# Fitting an antibody to a helical surface of FliT

How do we bind a surface where greasy side chains sit right beside charged ones? Covering the hydrophobic groups is favorable, but any charge stripped of its water needs a new partner. That is the problem posed by this largely helical site on the flagellar protein FliT from Methylobacter, and our binder is an antibody Fv. Every structure and outcome here is a model's prediction, not an experimental measurement.

Here is the target: MPSKTEECSADQHPQFQLEELAALSNQVSECAAAEAWEQLAVVLDLRQHCLEKLFSEAVMASEALKSLASSIIEEDAVLIERIQEQKKILEKQIVAFDKGRQATQAYTSVG

And here is the starting Fv: VH: QVQLVQSGAEVKKPGASVKVSCKASGYTFTDYYIHWVRQAPGQGLEWMGYINPYSGYTKYNEKFRGKATMTSDTSASTAYMELSSLRSDDTAVYYCARGSKSGGDLDYWGQGTTVTVSS VL: DIVMTQSPSTLSASVGDRVTITCKASQDIDNYLAWYQQKPGKAPKLLISDATSLESGVPSRFSGSGSGTEFTLTISSLQPDDFATYFCQQYYSSPFTFGQGTKLEIK

The two are predicted to dock like this:
Amino acid sequence: MPSKTEECSADQHPQFQLEELAALSNQVSECAAAEAWEQLAVVLDLRQHCLEKLFSEAVMASEALKSLASSIIEEDAVLIERIQEQKKILEKQIVAFDKGRQATQAYTSVG
Amino acid sequence: QVQLVQSGAEVKKPGASVKVSCKASGYTFTDYYIHWVRQAPGQGLEWMGYINPYSGYTKYNEKFRGKATMTSDTSASTAYMELSSLRSDDTAVYYCARGSKSGGDLDYWGQGTTVTVSS
Amino acid sequence: DIVMTQSPSTLSASVGDRVTITCKASQDIDNYLAWYQQKPGKAPKLLISDATSLESGVPSRFSGSGSGTEFTLTISSLQPDDFATYFCQQYYSSPFTFGQGTKLEIK
Repeated sequence: MPSKTEECSADQHPQFQLEELAALSNQVSECAAAEAWEQLAVVLDLRQHCLEKLFSEAVMASEALKSLASSIIEEDAVLIERIQEQKKILEKQIVAFDKGRQATQAYTSVG
Repeated sequence: QVQLVQSGAEVKKPGASVKVSCKASGYTFTDYYIHWVRQAPGQGLEWMGYINPYSGYTKYNEKFRGKATMTSDTSASTAYMELSSLRSDDTAVYYCARGSKSGGDLDYWGQGTTVTVSS
Repeated sequence: DIVMTQSPSTLSASVGDRVTITCKASQDIDNYLAWYQQKPGKAPKLLISDATSLESGVPSRFSGSGSGTEFTLTISSLQPDDFATYFCQQYYSSPFTFGQGTKLEIK
């Protein structure tokens, strides 16, 4: 089989949509490495939207494109879980701070 | 009905800048890329680049990098192109056009904005 | 950059004629080719996308063929409204590029 089978399948999608997807994936990696959780959530949403548009416009998705999409979906699930874990940690810290403030207020009010 | 309406003609001196607007209606503005194409007097068509209004992602023809800046305002359903440091050879009609969902073919075009740069 | 070369540059024809316009790409662009019609003082109008797909509202006398590097636009029976300049455009890779145009003139 000529190597053009994979090349032809990849070439069935406009190159500019794949270029944007790659740029967003680089931003995801940068945000994750920097632990920029708020920006990471924004970029993940943009990448998911880009991927959905790419598949909604495709007449026939290549196996290479399907494999790329699957790896992105798996990566996003992991990163979203990490974001939610950080949110839960922050929520615990806020509750602990507020309980300490309430205890301090009770001592000063009973007087 | 899909429609792209551009701002009016501009006459500028060399060294100035100009910002052309392209207001979209009749479709979901953020679902389609907006491309910019120029046509110098008596000449053919030249692709300048595109913007994805959803993300703000831009791609420029390298010839126009540093000359053109493309932006969009999703709340106004409007795309913009600013040309800086104008020279007489920037005199042209500038079109915005919508890229089809599946590619870079341009299915709806604005009426064009004539920019004339003269001393 | 992918160079798109149209031939002929100017074509004189009469109403009722069958005309063909050729567009050659400097490299394989699969079917990522569009044809546009432009009349003086007007924006271009998309006629054909993906080399062969006729756009809605475009008369059936227009047809496109080809793939790879060589493409044709055919008008089977020329009408007075068809006198215009025609451009091909590749959108296989950026920068997207246009042919230099073919001016179709009334004889």

Numbering runs sequentially along each chain. Antibody residues carry the label VH or VL, and the rest belong to FliT.

At the outset, VH Tyr33, VH Tyr50 and VL Phe96 gather around the target's Phe16. Glu20 takes hydrogen bonds from VH Tyr33, VH Asn52 and VH Ser55, while VH Tyr54 reaches Asp45, Leu46 and His49. We compare each variant with the parent sequence, meaning the best design so far.

## 1. VH Y57K

VH Y57K is predicted to impair binding. In the parent sequence, the tyrosine lies against Glu20 and Ala23, whereas the lysine variant cannot be placed reliably. A positive charge might seem attractive near a glutamate, but a flexible chain probably makes a poor replacement for a broad ring. We keep the tyrosine.

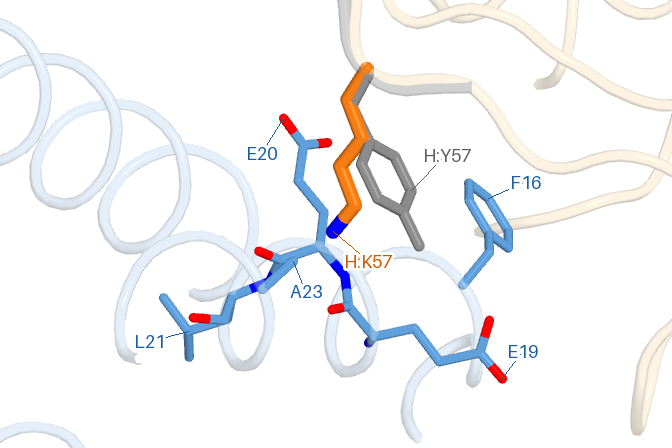
VH Y57K is overlaid on the parent's pose near FliT Phe16, Glu19, Glu20, Leu21 and Ala23, with the old side chain gray, the new one orange and target residues blue. Throughout, dashed lines are the polar contacts of just the one model drawn; the text goes by what most predictions agree on, which may be fewer bonds.

## 2. VH T30Q

With VH T30Q, predicted binding is essentially unchanged. Neither threonine nor the longer glutamine makes a lasting contact with FliT, so this position seems to lie outside the working interface. The substitution is not carried forward.

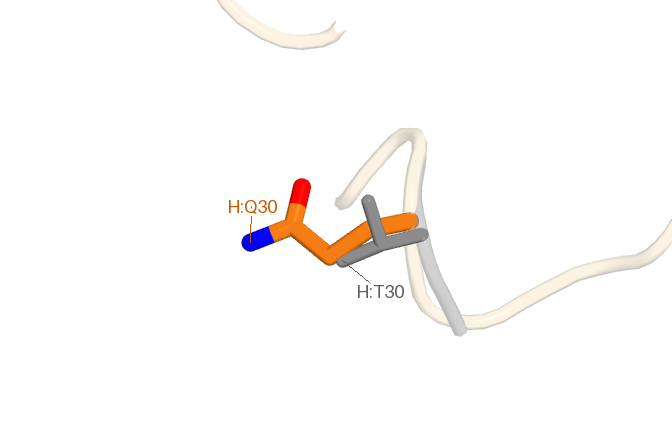
VH T30Q is shown with no target residue near enough to draw.

## 3. VH S55N

The VH S55N variant is predicted to bind far worse. This CDR-H2 serine hydrogen-bonds to Glu20 while resting against Leu46. Asparagine can donate hydrogen bonds too, but its larger amide may not fit the same space. That remains an inference, because the variant has no dependable pose. Serine stays.

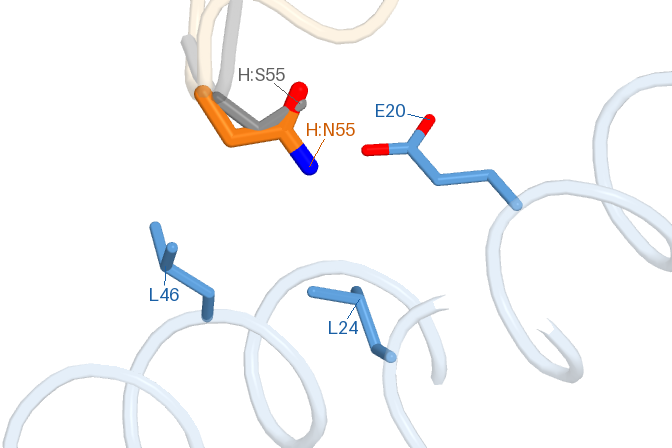
VH S55N is superimposed on the parent's pose beside FliT Glu20, Leu24 and Leu46.

## 4. VH G104I

Predicted binding is weaker with VH G104I. The glycine, in CDR-H3, only grazes Phe16, and with isoleucine the arrangement becomes uncertain. A branched side chain could crowd the site, or the loop may need glycine's backbone freedom. We leave the glycine in place.

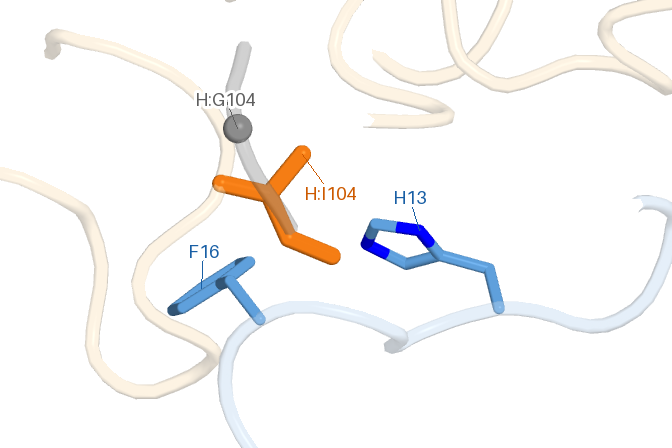
VH G104I appears with FliT His13 and Phe16.

## 5. VH K59R

VH K59R makes little difference to predicted binding. Lysine forms a salt bridge with Glu19, and arginine does the same. Either cation apparently serves at this CDR-H2 position, and the parent sequence stands.

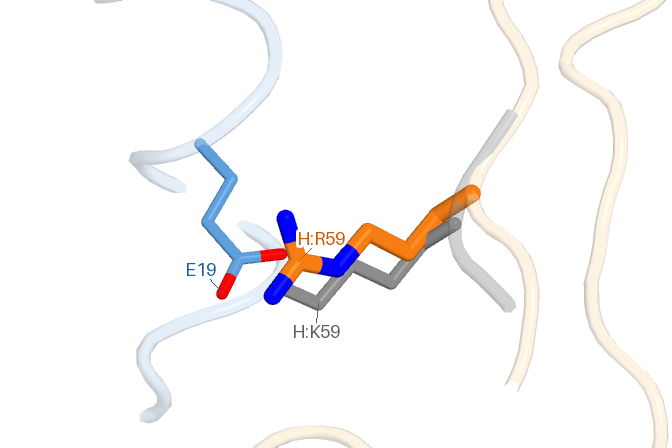
VH K59R is drawn next to FliT Glu19.

## 6. VH N52D

VH N52D is predicted to improve binding greatly. The asparagine, in CDR-H2, touches Glu20 and hydrogen-bonds to it. Aspartate still touches Glu20, but gives up that bond and brings like charges together. In exchange, it forms a salt bridge with Lys53.

The neighbors adjust as well. VH Lys59 now leans on Glu19 and VH Lys101 on Lys53, while the backbones of VH Asp31 and VH Lys101 lose their hydrogen bonds to Lys53 and Gln17, respectively. The likely reading is that pairing with Lys53 outweighs the repulsion, so judging this position by Glu20 alone would mislead us. This variant becomes the parent sequence.

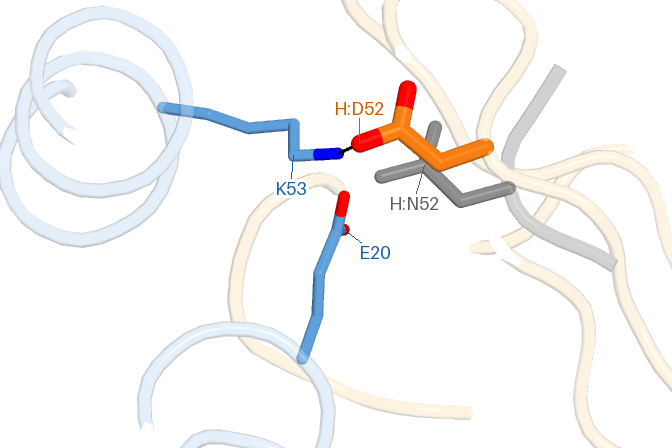
VH N52D is shown with FliT Glu20 and Lys53.

## 7. VL S94N

The VL S94N variant is predicted to bind about as well as its parent. The CDR-L3 serine hydrogen-bonds to Glu19, which asparagine merely brushes. That bond appears dispensable, perhaps because Glu19 has other partners, including VH Tyr50. We retain serine.

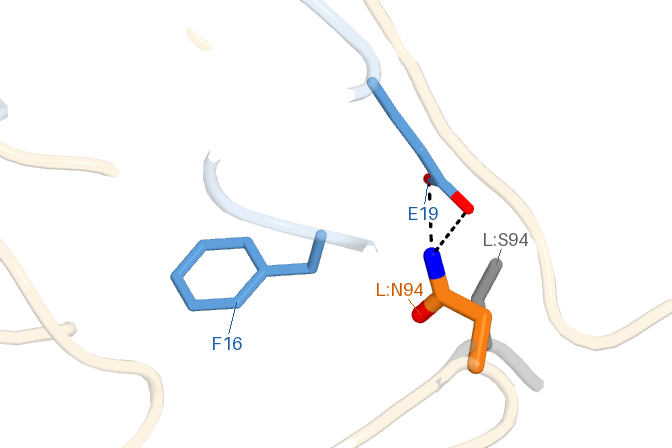
VL S94N appears alongside FliT Phe16 and Glu19.

## 8. VL Y32D

Predicted binding holds steady with VL Y32D. The CDR-L1 tyrosine rests on Pro14, whereas aspartate finds no consistent partner, and VH Lys59 also loses its packing against Glu19. Meanwhile, VL Tyr92 settles against Gln15 and makes a main-chain hydrogen bond with the backbone of Phe16, and the backbone of VL Ser94 bonds to Glu19. Gains and losses may simply cancel, and the substitution is not kept.

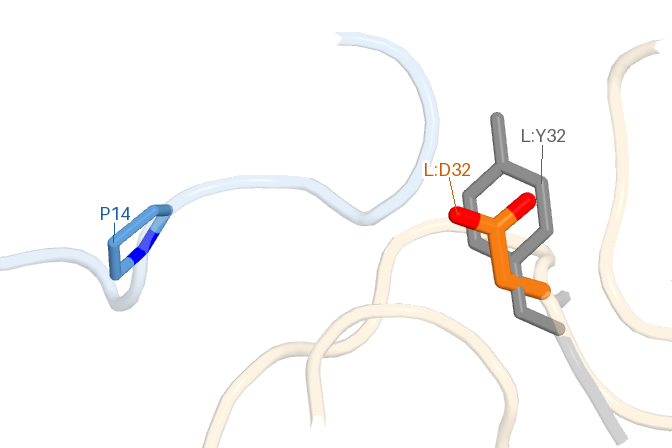
VL Y32D is drawn with FliT Pro14.

## 9. VH Y54V

VH Y54V is predicted to impair binding severely. This CDR-H2 tyrosine lays its ring against Leu46 and His49 and hydrogen-bonds to Asp45. Valine loses the bond and scarcely reaches the other residues.

The pose also moves, parting VH Tyr33 from Lys53 and breaking both the VH Tyr50 hydrogen bond to Glu19 and the VH Asp52 salt bridge. VH Tyr54 seems to hold the wider interface in register, and it stays.

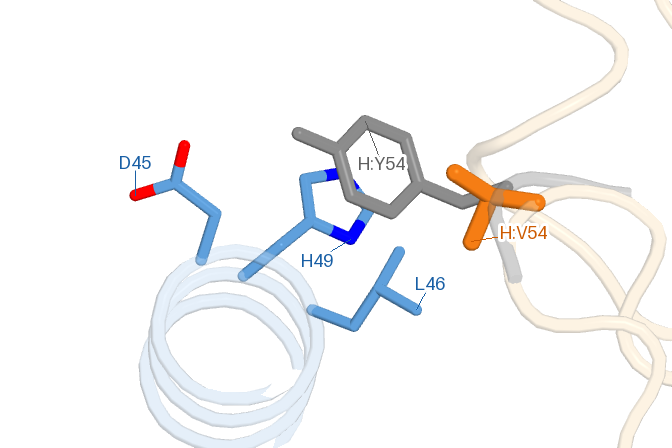
VH Y54V is shown among FliT Asp45, Leu46 and His49.

## 10. VH Y54L

With VH Y54L, predicted binding is much weaker. Leucine keeps the contact with His49, but not those with Leu46 and Asp45. The pose shifts, and although VL Tyr32 picks up His13, VH Tyr33, VH Tyr50 and VH Asp52 suffer the same losses as with valine. Hydrophobic bulk alone appears insufficient, though we cannot separate the ring's contribution from the hydroxyl's. We keep tyrosine.

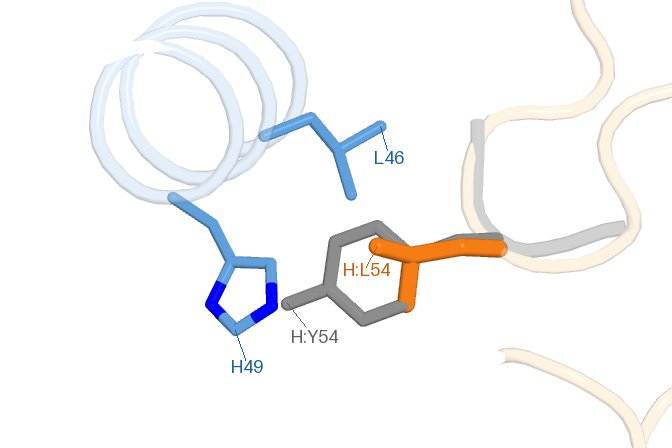
VH Y54L appears with FliT Leu46 and His49, with the parent antibody overlaid on the variant's pose.

## 11. VL F96L

The VL F96L variant is predicted to bind better. Both side chains contact Phe16 from CDR-L3, so the visible differences lie around them. VH His35 now meets Phe16, and VL Tyr92 gains contact with Gln15 and a hydrogen bond between its backbone and that of Phe16. The backbone of VH Ser102 releases Gln17, and VL Tyr32 leaves Pro14.

Plausibly, the smaller leucine lets the target's ring settle more snugly between VH and VL. The substitution joins VH N52D in the parent sequence.

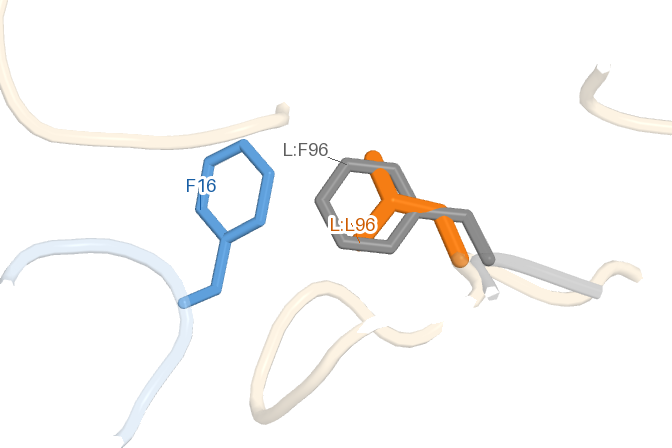
VL F96L is drawn beside FliT Phe16.

## 12. VH Y33F

Predicted binding weakens with VH Y33F. The CDR-H1 tyrosine hydrogen-bonds to Glu20 and lies along Lys53, while phenylalanine contacts Phe16 instead. Only the hydroxyl has been removed, which suggests that it both satisfies the glutamate and orients the ring. Tyrosine remains.

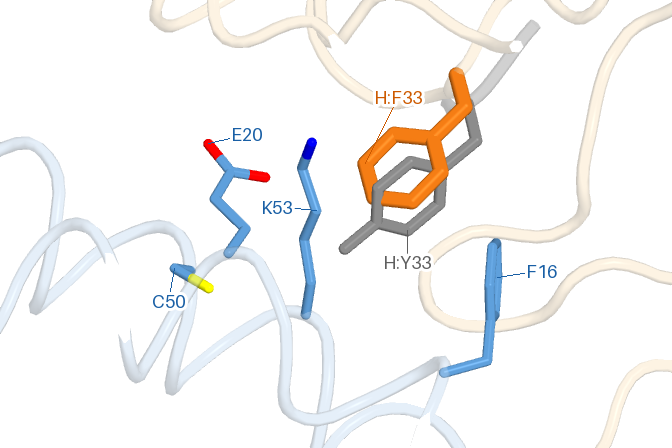
VH Y33F is shown with FliT Phe16, Glu20, Cys50 and Lys53.

## 13. VH Y54V

VH Y54V, now in a parent carrying VL Leu96, is predicted to bind far worse. Valine touches His49 but loses the tyrosine's hold on Asp45 and Leu46, and the pose changes.

Lys53 trades its salt bridge with VH Asp52 for one with VH Asp31, and the VH Ser102 backbone regains Gln17. VH Lys101 no longer rests against Glu57, and the VL Ser94 backbone loses its bond to Glu19. The new contacts apparently cannot make up for the tyrosine, so we set this variant aside.

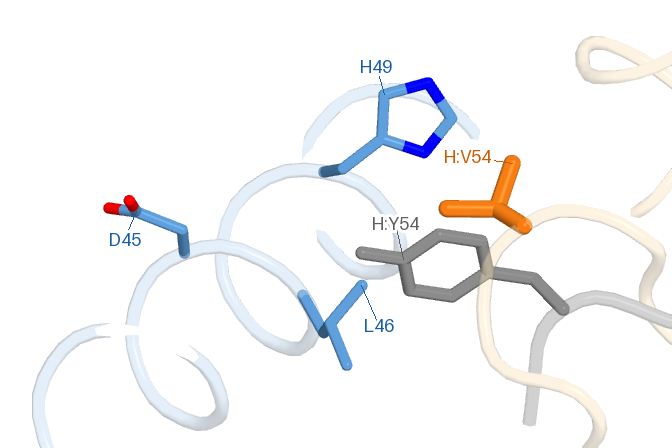
VH Y54V appears near FliT Asp45, Leu46 and His49.

## 14. VH K101I

VH K101I leaves predicted binding about where it is. The backbone at this CDR-H3 position hydrogen-bonds to Glu57 with either residue, but lysine lies against Glu57 and isoleucine against Lys53 and Leu54. Next door, VH Ser102 does the reverse, leaving Leu54 to touch and hydrogen-bond to Glu57. It looks like an even exchange, and we stay with lysine.

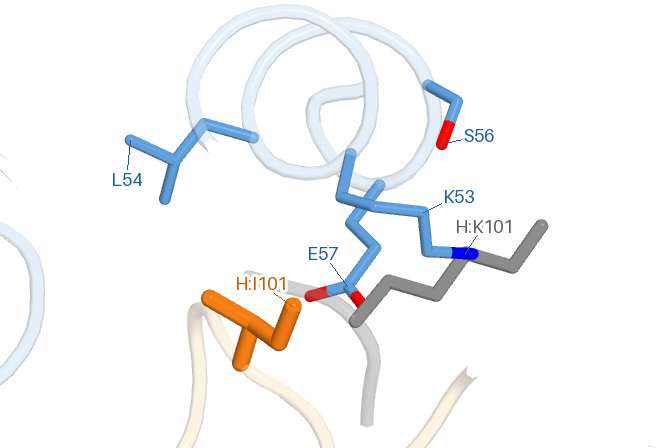
VH K101I is drawn with FliT Lys53, Leu54, Ser56 and Glu57.

## 15. VH H35V

VH H35V is predicted to impair binding. Histidine and valine both contact Phe16 from CDR-H1, so that contact alone does not explain the result. The pose shifts, however. VH Tyr33 gains Gln17 and a hydrogen bond to the Phe16 backbone, and the VH Lys101 backbone switches from Glu57 to Gln17. VH Tyr54 loses its bond to Asp45, and VH Ser102 leaves Leu54. Histidine may help set the docking angle, and it is retained.

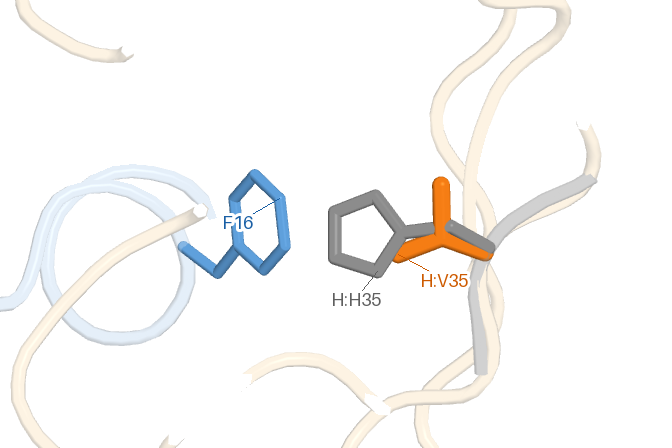
VH H35V is shown by FliT Phe16, with the parent antibody superimposed on the variant's pose.

## 16. VH Y50K

Predicted binding is far weaker with VH Y50K. This CDR-H2 tyrosine sits against Phe16 and hydrogen-bonds to Glu19. Lysine could in principle pair with that glutamate, but no trustworthy pose emerges. Replacing a ring with a charge beside Phe16 is probably costly, and the parent sequence stands.

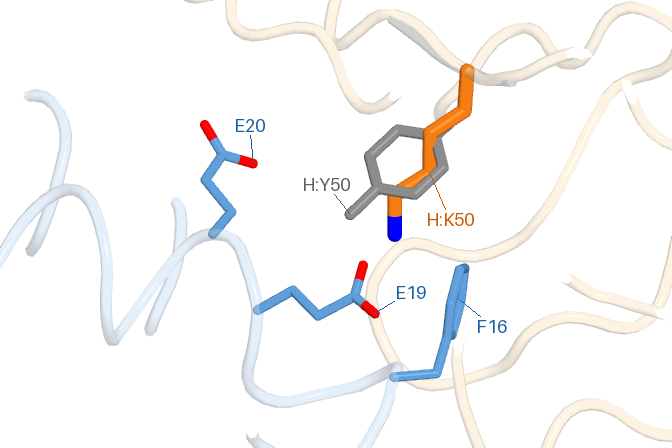
VH Y50K is overlaid on the parent's pose with FliT Phe16, Glu19 and Glu20.

## What this target asks of a binder

The best design overall carries VH N52D and VL F96L. It is predicted to bind far better than the starting Fv, with moderate confidence in the modelled interface.

Here is its sequence: VH: QVQLVQSGAEVKKPGASVKVSCKASGYTFTDYYIHWVRQAPGQGLEWMGYIDPYSGYTKYNEKFRGKATMTSDTSASTAYMELSSLRSDDTAVYYCARGSKSGGDLDYWGQGTTVTVSS VL: DIVMTQSPSTLSASVGDRVTITCKASQDIDNYLAWYQQKPGKAPKLLISDATSLESGVPSRFSGSGSGTEFTLTISSLQPDDFATYFCQQYYSSPLTFGQGTKLEIK

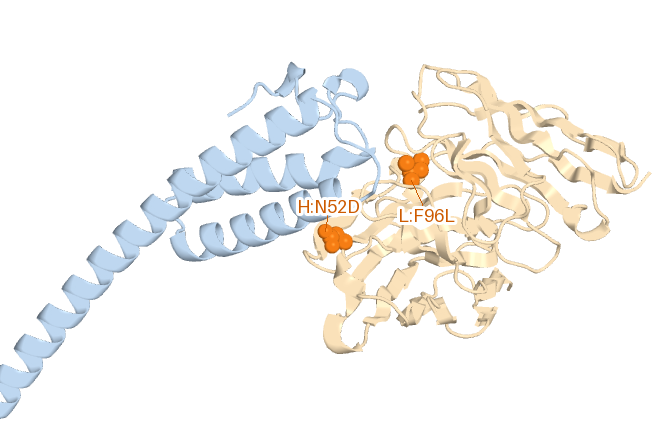
The whole complex shows FliT in pale blue and the Fv in pale orange, with the side chains from VH N52D and VL F96L as orange spheres.

So what do the predictions favor? They favor a carboxylate at VH 52 that pairs with Lys53, even with Glu20 close by. That glutamate is well served by hydroxyls, from VH Tyr33 and the small VH Ser55, and by the covering ring of VH Tyr57. At VH 54 they favor tyrosine, which spans Asp45, Leu46 and His49.

Around Phe16, fit appears to matter more than bulk. The preferred set is leucine at VL 96, histidine at VH 35, tyrosine at VH 50 and glycine at VH 104. There is more latitude at VH 30, 59 and 101 and at VL 32 and 94, at least for the substitutions tried.

The predictions argue against replacing VH Tyr50 or VH Tyr57 with lysine, putting valine or leucine at VH 54, shrinking VH His35 to valine, removing the hydroxyl of VH Tyr33, or enlarging VH Ser55 or VH Gly104. On this mixed surface, they favor side chains that cover the hydrophobic patches while leaving the neighboring charges with a partner.